# An antibody against an acidic cupin surface

Burying a carboxylate costs it its water, while leaving a greasy side chain exposed wastes a possible contact. This site posed both problems at once, with acidic and hydrophobic residues side by side on strands next to a proline-rich loop. It belonged to the target, an (S)-ureidoglycine aminohydrolase cupin domain-containing protein from an Acidimicrobiaceae bacterium.

Target sequence: MDPANVIGEAVEHEYVFHLGAPTWGELVAGVWSCSPCTERIDSQPCDEFCQILEGTVVLTADDGTVHEFGPGDGFVIPVGWAGTWHMPVAVRKTYVILDPAPSTDAA

Starting antibody Fv, heavy and light chains: VH: DVQLQESGPSLVKPSQTLSLTCSVTGDSVRRGYWSWIRKFPGNRLEYMGYVDYKGGSGYNPSLKSRISITRDTSKNQYYLDLNSVTTEDTATYYCANYFGNYWGQGTLVTVSA VL: DIVLTQSPATLSVTPGNSVSLSCRASQSRHYFRHWYQQKSHESPRLLIKYTTLLMSGIPSRFRGRGRGTRFRLSINSVETEDFGMYFCQQKDSGRYTFGGGTKLEIK

Predicted structure:
Amino acid sequence: MDPANVIGEAVEHEYVFHLGAPTWGELVAGVWSCSPCTERIDSQPCDEFCQILEGTVVLTADDGTVHEFGPGDGFVIPVGWAGTWHMPVAVRKTYVILDPAPSTDAA
Amino acid sequence: DVQLQESGPSLVKPSQTLSLTCSVTGDSVRRGYWSWIRKFPGNRLEYMGYVDYKGGSGYNPSLKSRISITRDTSKNQYYLDLNSVTTEDTATYYCANYFGNYWGQGTLVTVSA
Amino acid sequence: DIVLTQSPATLSVTPGNSVSLSCRASQSRHYFRHWYQQKSHESPRLLIKYTTLLMSGIPSRFRGRGRGTRFRLSINSVETEDFGMYFCQQKDSGRYTFGGGTKLEIK
Repeated sequence: MDPANVIGEAVEHEYVFHLGAPTWGELVAGVWSCSPCTERIDSQPCDEFCQILEGTVVLTADDGTVHEFGPGDGFVIPVGWAGTWHMPVAVRKTYVILDPAPSTDAA
Repeated sequence: DVQLQESGPSLVKPSQTLSLTCSVTGDSVRRGYWSWIRKFPGNRLEYMGYVDYKGGSGYNPSLKSRISITRDTSKNQYYLDLNSVTTEDTATYYCANYFGNYWGQGTLVTVSA
Repeated sequence: DIVLTQSPATLSVTPGNSVSLSCRASQSRHYFRHWYQQKSHESPRLLIKYTTLLMSGIPSRFRGRGRGTRFRLSINSVETEDFGMYFCQQKDSGRYTFGGGTKLEIK
């Protein structure tokens, strides 16, 4: 999280359990946890798949759309998404992100 | 095991073109993305650019009109050409894969009259 | 364009003590943060990818942490083999940017 975008005090832990082969991109998967806080996301840098293991995440898009996720729920934050990531309670999640290699043109 | 090895001249005169070769073994330049990086005196690193699996390239804007990175898939090599060099281009040049897992040993190129 | 500012420029330490190196990106657009080590007369060596992922063969005394534009490399119980240069790196528009480096030297 970017400290400038965090409301409240954040204590986070991260464990990466997978890194894919670096041919066309890198696939990263891990577990993340954090104490209650709210984060402003100005622009999501890559597609991120999340599955909530513990706690609650409330995503509020800049257009006002609200989604709430609890244990067992999965969702994707697409690249470019902007809004707030709010955790009213401590959260633990599994995540998967793809770090793409550059594209020369639109496919 | 992927291995990269730089080769080329260690001395280049100002205004000439610096040309280097990276020979790759253990993987193919037909796949993935392949980079050049340089380290200046004083230990500053600069990412120069890459060539991709289609032969396309992406370059550091500071080098834009002077740099060309190309490949030869039949020789499993890729190349750096840096035009119109000055003494400020004196550096150790490295080839590396795009994601930074494999690096060559580096080659010092001095630009002087 | 993204500028990576590393601090301190030089860090003097007695072997056995622990250190922390800092890197700050000028913009929060890029999430992917990496660390390299370069010893005298050697090529750069990738230590940590994606903020926290320790690369294969890297000792567990190295640890990465970070939030947003700020990220940190810690070395617990520095060994004599650890002295050298350390560089942070971030991806920007499909290309990489390096920080100015931190020299870790014997006190």

Numbering runs sequentially along each chain. Antibody residues are marked heavy or light, and all others belong to the target. Every structure and every effect on binding described here was computed, not measured.

## The light chain at the acidic strands

The first candidate changed light Y to L at position 50 and was predicted to bind more weakly than the starting design. In CDR-L2, the tyrosine had rested against L19, E26, V28 and D99, hydrogen bonding to both acids. Leucine cannot make those bonds, a plausible cost, although the model found no reliable pose to inspect. The start remained the running best.

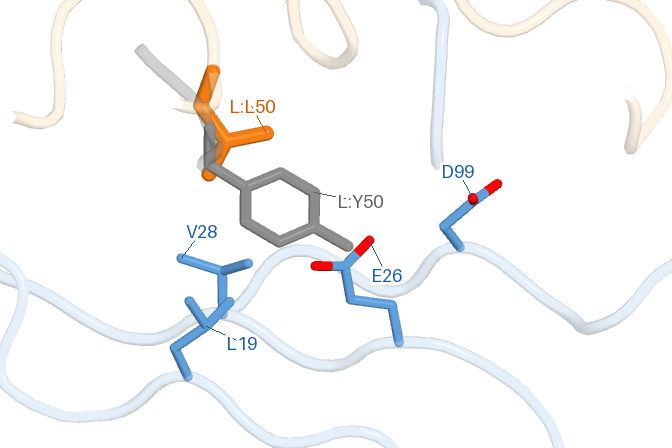
Light Y to L at position 50 near L19, E26, V28 and D99, with the old side chain gray, the new one orange and target residues blue. Throughout, dashed lines are the polar contacts of just the one model drawn; a bond that most other predictions lack is treated as absent in the text.

Pairing heavy K to R at position 54 with light Y to F at position 50 was computed to be unfavorable. Heavy K54, in CDR-H2, had only grazed T104. Phenylalanine kept the light-chain ring but lacked the hydroxyl that had bonded to E26 and D99. That loss may have mattered, but the pose was uncertain and neither mutation was tested alone. Both were dropped.

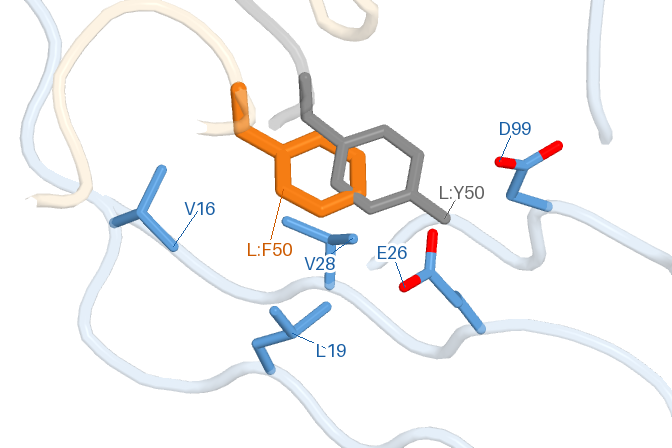
Light Y to F at position 50, with V16, L19, E26, V28 and D99.

With heavy K to T at position 54 and light K to H at position 49, the next candidate was much less likely to bind, by the model. Light K49, a framework residue, had formed a salt bridge with E26, which a shorter, mostly neutral histidine would struggle to replace. The threonine removed only a glancing contact with T104. No dependable pose emerged to test this reading, and both lysines stayed.

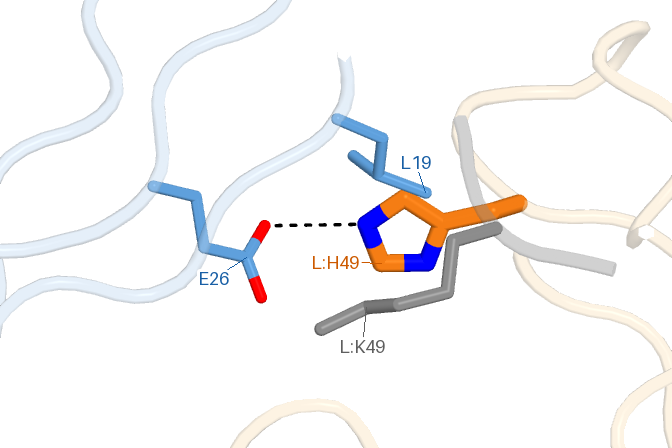
Light K to H at position 49, with L19 and E26.

## The heavy chain along the proline-rich loop

Heavy Y to S at position 53 was computed to be roughly neutral. Neither side chain made a consistent target contact from this CDR-H2 position, so there was apparently little to lose at this stage. The tyrosine was retained.

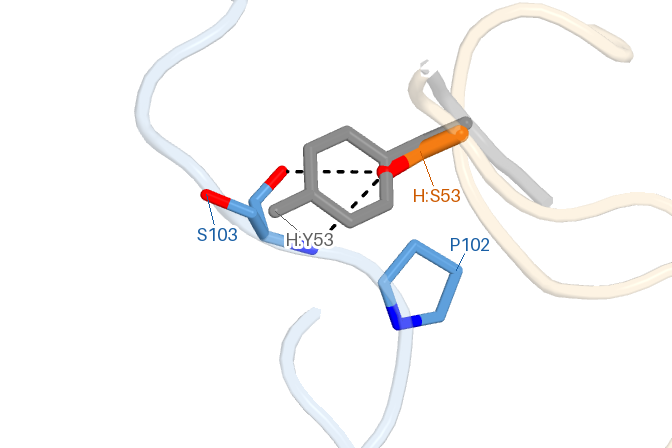
Heavy Y to S at position 53 near P102 and S103, with the old binder laid onto the new pose.

Changing heavy F to W at position 99 was predicted to make the antibody bind more tightly. Both rings lay against G25, E26 and A101 from CDR-H3. The partners were unchanged, but the broader indole may have covered them better, since glycine and alanine leave room for a flat ring to approach the backbone. This candidate became the running best.

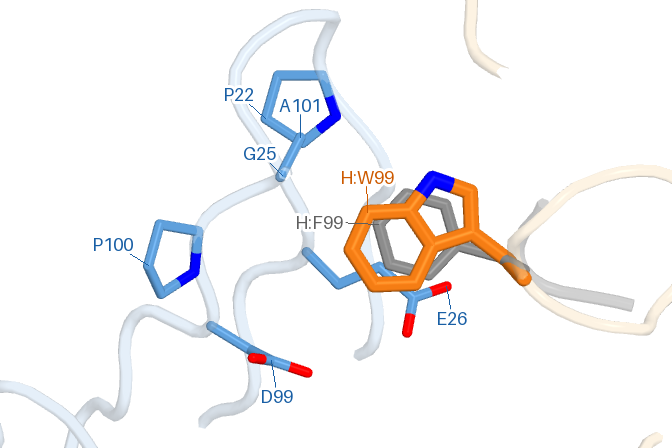
Heavy F to W at position 99, with P22, G25, E26, D99, P100 and A101.

Heavy Y to N at position 50, together with light G to V at position 94, was expected to hurt. The CDR-H2 tyrosine had packed against P102 and T104, which asparagine hardly reached, and the CDR-L3 valine lost the glycine's faint contact with P102. The pose shifted: heavy Y33 traded its hydrogen bond to the P102 backbone for one to the T23 backbone, and heavy S57 gained a backbone bond with D105. The new bonds apparently did not repay the lost packing, and the pair was discarded.

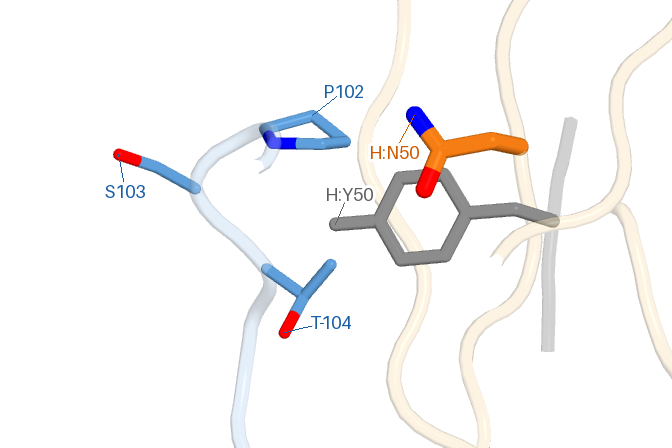
Heavy Y to N at position 50, with P102, S103 and T104.

A candidate carrying heavy Y to S at position 33 and heavy Y to F at position 50 was more likely to bind, by the model. In CDR-H1, serine still touched P102 but gave up the tyrosine's contact with A101 and its bond to the P102 backbone. Phenylalanine preserved the packing on P102 and T104.

Nearby, heavy D52 gained contact with P102 and a bond to the T104 backbone, and the heavy R31 backbone bonded to T23, while light Y50 lost its packing on E26. Removing bulk may have let the loops settle together, though the credit could not be divided. Both mutations entered the running best.

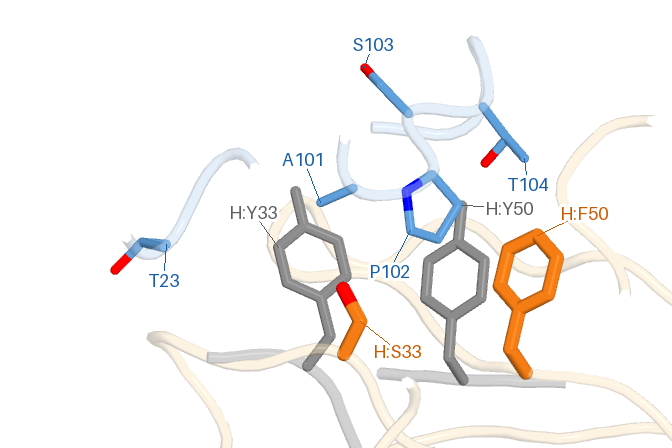
Heavy Y to S at position 33 and Y to F at position 50, with T23 and A101 through T104.

Heavy R to S at position 31 left predicted binding essentially unchanged. This CDR-H1 residue bonded to T23 through its backbone, which serine did equally well. Light Y31 picked up contact with C46, and light Y50 with E26, without evident benefit. Arginine stayed.

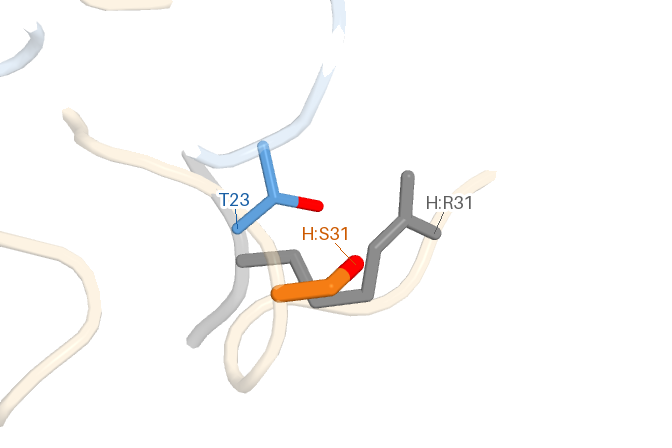
Heavy R to S at position 31, with T23.

## CDR-H3 and the light-chain loops

Light F to Y at position 32, combined with light Y to V at position 50, was predicted to bind more weakly. The CDR-L1 ring packed on C46 and D99 in either form. Valine, however, made no lasting contact where tyrosine had bonded to E26 and D99 and touched V28. The pose moved, and light Y31 lost its contacts with E48 and I97. Leaving the acids without this partner seemed the likelier cause, and neither mutation was kept.

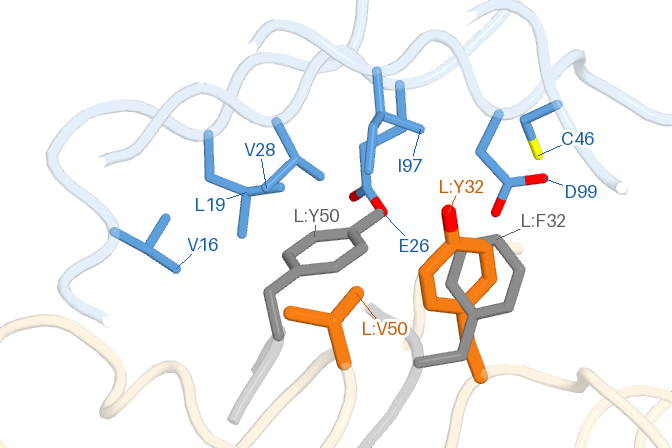
Light F to Y at position 32 and Y to V at position 50, with V16, L19, E26, V28, C46, I97 and D99.

Three heavy mutations, K to D at position 54, Y to V at position 98 and G to D at position 100, were together computed to be strongly unfavorable. Heavy K54 had by then been hydrogen bonding to S103, heavy Y98 in CDR-H3 had packed on P102, and heavy G100 had no regular partner. Losing the ring or adding negative charge near an acidic surface could each have contributed, but no trustworthy pose was available. The running best stood.

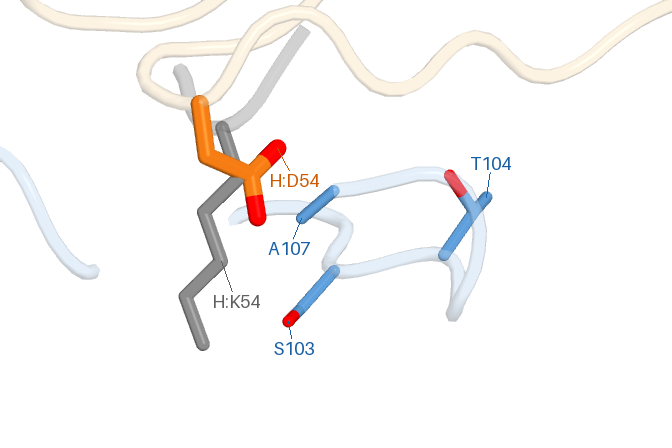
Heavy K to D at position 54 near S103, T104 and A107, with the variant laid onto the earlier design's pose.

Heavy N to D at position 101, light Y to K at position 50 and light T to S at position 52 were together computed to be favorable. The lysine replaced tyrosine's hydrogen bonds with salt bridges to E26 and D99, while packing against E26 and V28. The serine only brushed E14, where threonine had packed, and the CDR-H3 aspartate put a like charge near E26, where asparagine had made no stable contact.

As the pose shifted, light K49 gained packing on E26, and light Y31 lost E48 and I97. The salt bridges offered the most plausible explanation, but no mutation was isolated. All three were carried forward.

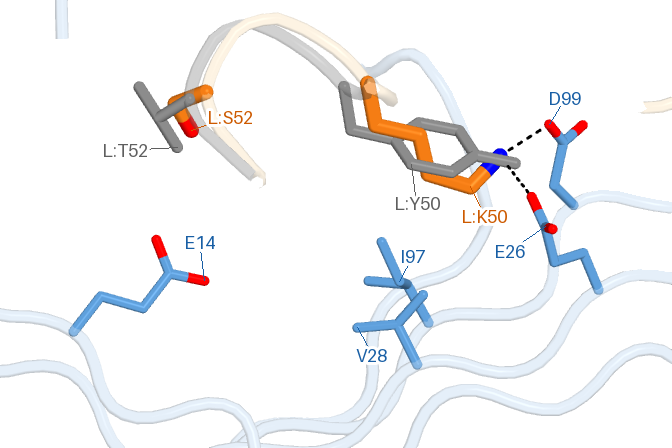
Light Y to K at position 50 and T to S at position 52 near E14, E26, V28, I97 and D99, with the old binder laid onto the new pose.

Heavy W to Y at position 99 was expected to hurt. Tryptophan now spanned G25, E26, D99, P100 and A101, whereas tyrosine reached only G25 and E26. Together with the phenylalanine comparison, this suggested that ring area mattered here. Tryptophan remained.

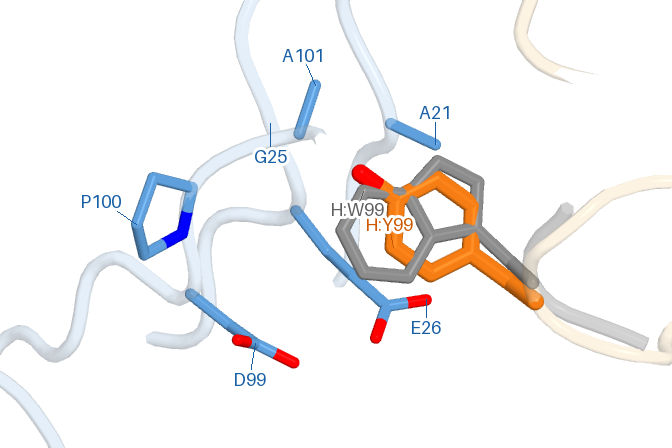
Heavy W to Y at position 99, with A21, G25, E26, D99, P100 and A101.

## The hydrophobic patch and the CDR2 loops

Light L to I at position 53 was expected to help. Leucine had contacted V16 and L19 from CDR-L2. Isoleucine, which branches closer to the backbone, contacted V16 and V28, while light M55 took over L19. The patch thus appeared more fully covered, and this candidate became the running best.

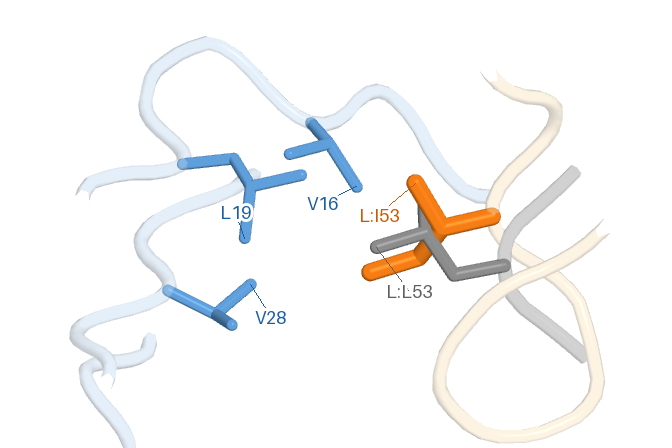
Light L to I at position 53, with V16, L19 and V28.

The model made binding far less likely for heavy D to F at position 52, G to K at position 56 and S to K at position 57. In CDR-H2, the aspartate had hydrogen bonded to the backbone and side chain of T104, and the serine's backbone had also bonded to that residue. Phenylalanine packed on A101 and P102 without those bonds, heavy K56 pressed against T104, which glycine had only skimmed, and heavy K57 lost contact.

Heavy S33 also came away from P102, and light H30 from S43. Added bulk seemed a poor substitute for the hydrogen bonds, and the set was rejected.

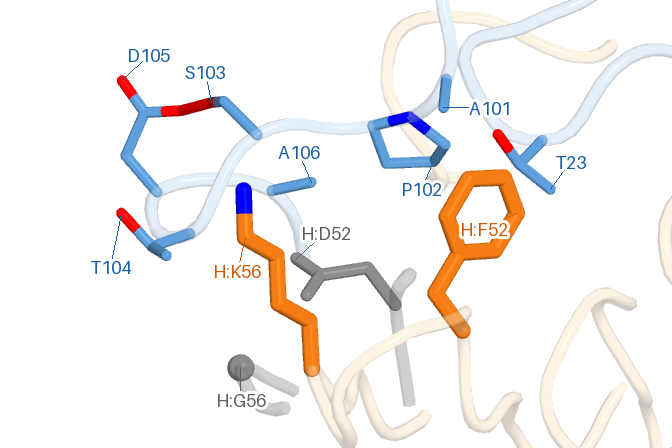
Heavy D to F at position 52 and G to K at position 56, with T23 and A101 through A106.

Combining heavy Y to E at position 98 with light K to R at position 50 was predicted to bind much more weakly. Glutamate removed a ring from P102 and added negative charge. Arginine kept the positive charge that had paired with E26 and D99, but in a bulkier group. Without a credible pose, the two effects could not be separated, and neither mutation was adopted.

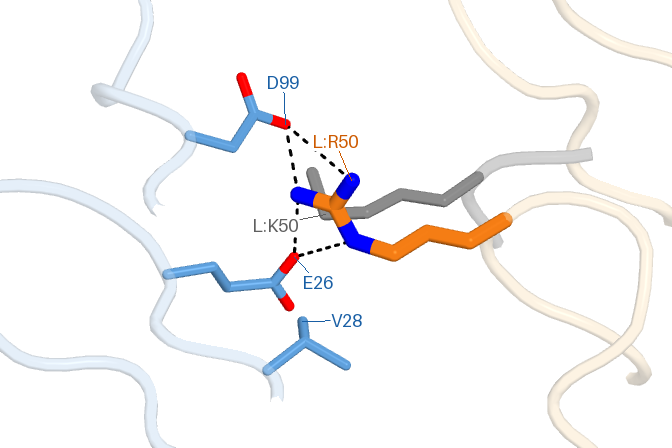
Light K to R at position 50, with E26, V28 and D99.

Heavy R to L at position 31, heavy Y to F at position 53 and light K to N at position 50 were jointly computed to be unfavorable. Leucine kept the backbone bond to T23, and phenylalanine kept the packing that heavy Y53 had acquired on T23, W24 and A101. The short, neutral asparagine lost the salt bridges to E26 and D99 and scarcely reached V28, making it the likeliest cause. Heavy W99 gained contact with A21, while light H30 lost its bond to the D42 backbone. The running best was unchanged.

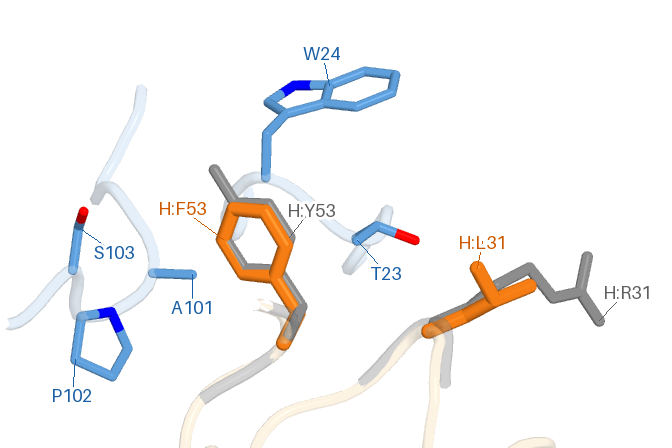
Heavy Y to F at position 53 and R to L at position 31, with T23, W24, A101, P102 and S103.

## What the target asked of a binder

The best design overall was the candidate that introduced light I53. It also carried heavy S33, F50, W99 and D101, and light K50 and S52. It was predicted to bind far more tightly than the start, with moderate confidence in the modelled interface.

Final sequences: VH: DVQLQESGPSLVKPSQTLSLTCSVTGDSVRRGSWSWIRKFPGNRLEYMGFVDYKGGSGYNPSLKSRISITRDTSKNQYYLDLNSVTTEDTATYYCANYWGDYWGQGTLVTVSA VL: DIVLTQSPATLSVTPGNSVSLSCRASQSRHYFRHWYQQKSHESPRLLIKKTSILMSGIPSRFRGRGRGTRFRLSINSVETEDFGMYFCQQKDSGRYTFGGGTKLEIK

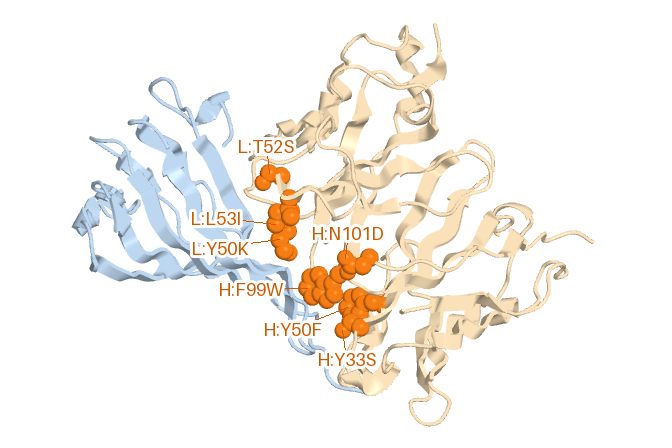
The final complex, with the target pale blue, the binder pale orange and side chains that differ from the start as orange spheres.

At E26 and D99, the predictions favored long, positively charged partners: lysines at light 49 and 50, alongside light K91, which paired with D99. Beside them, the patch of V16, L19 and V28 suited the aliphatic side chains of light I53 and M55.

Along the proline-rich loop, the predictions favored a broad tryptophan at heavy 99 and aromatic rings at heavy 50 and 98 against P102. A small residue at heavy 33 did well in combination with heavy F50, and heavy D52 and the heavy S57 backbone supplied hydrogen bonds to T104.

The modelled results argued against smaller rings at heavy 99 and against short or purely hydrophobic side chains at light 50. They also discouraged crowding T104 and replacing the rings over P102, though those lessons came from combined mutations and were less certain.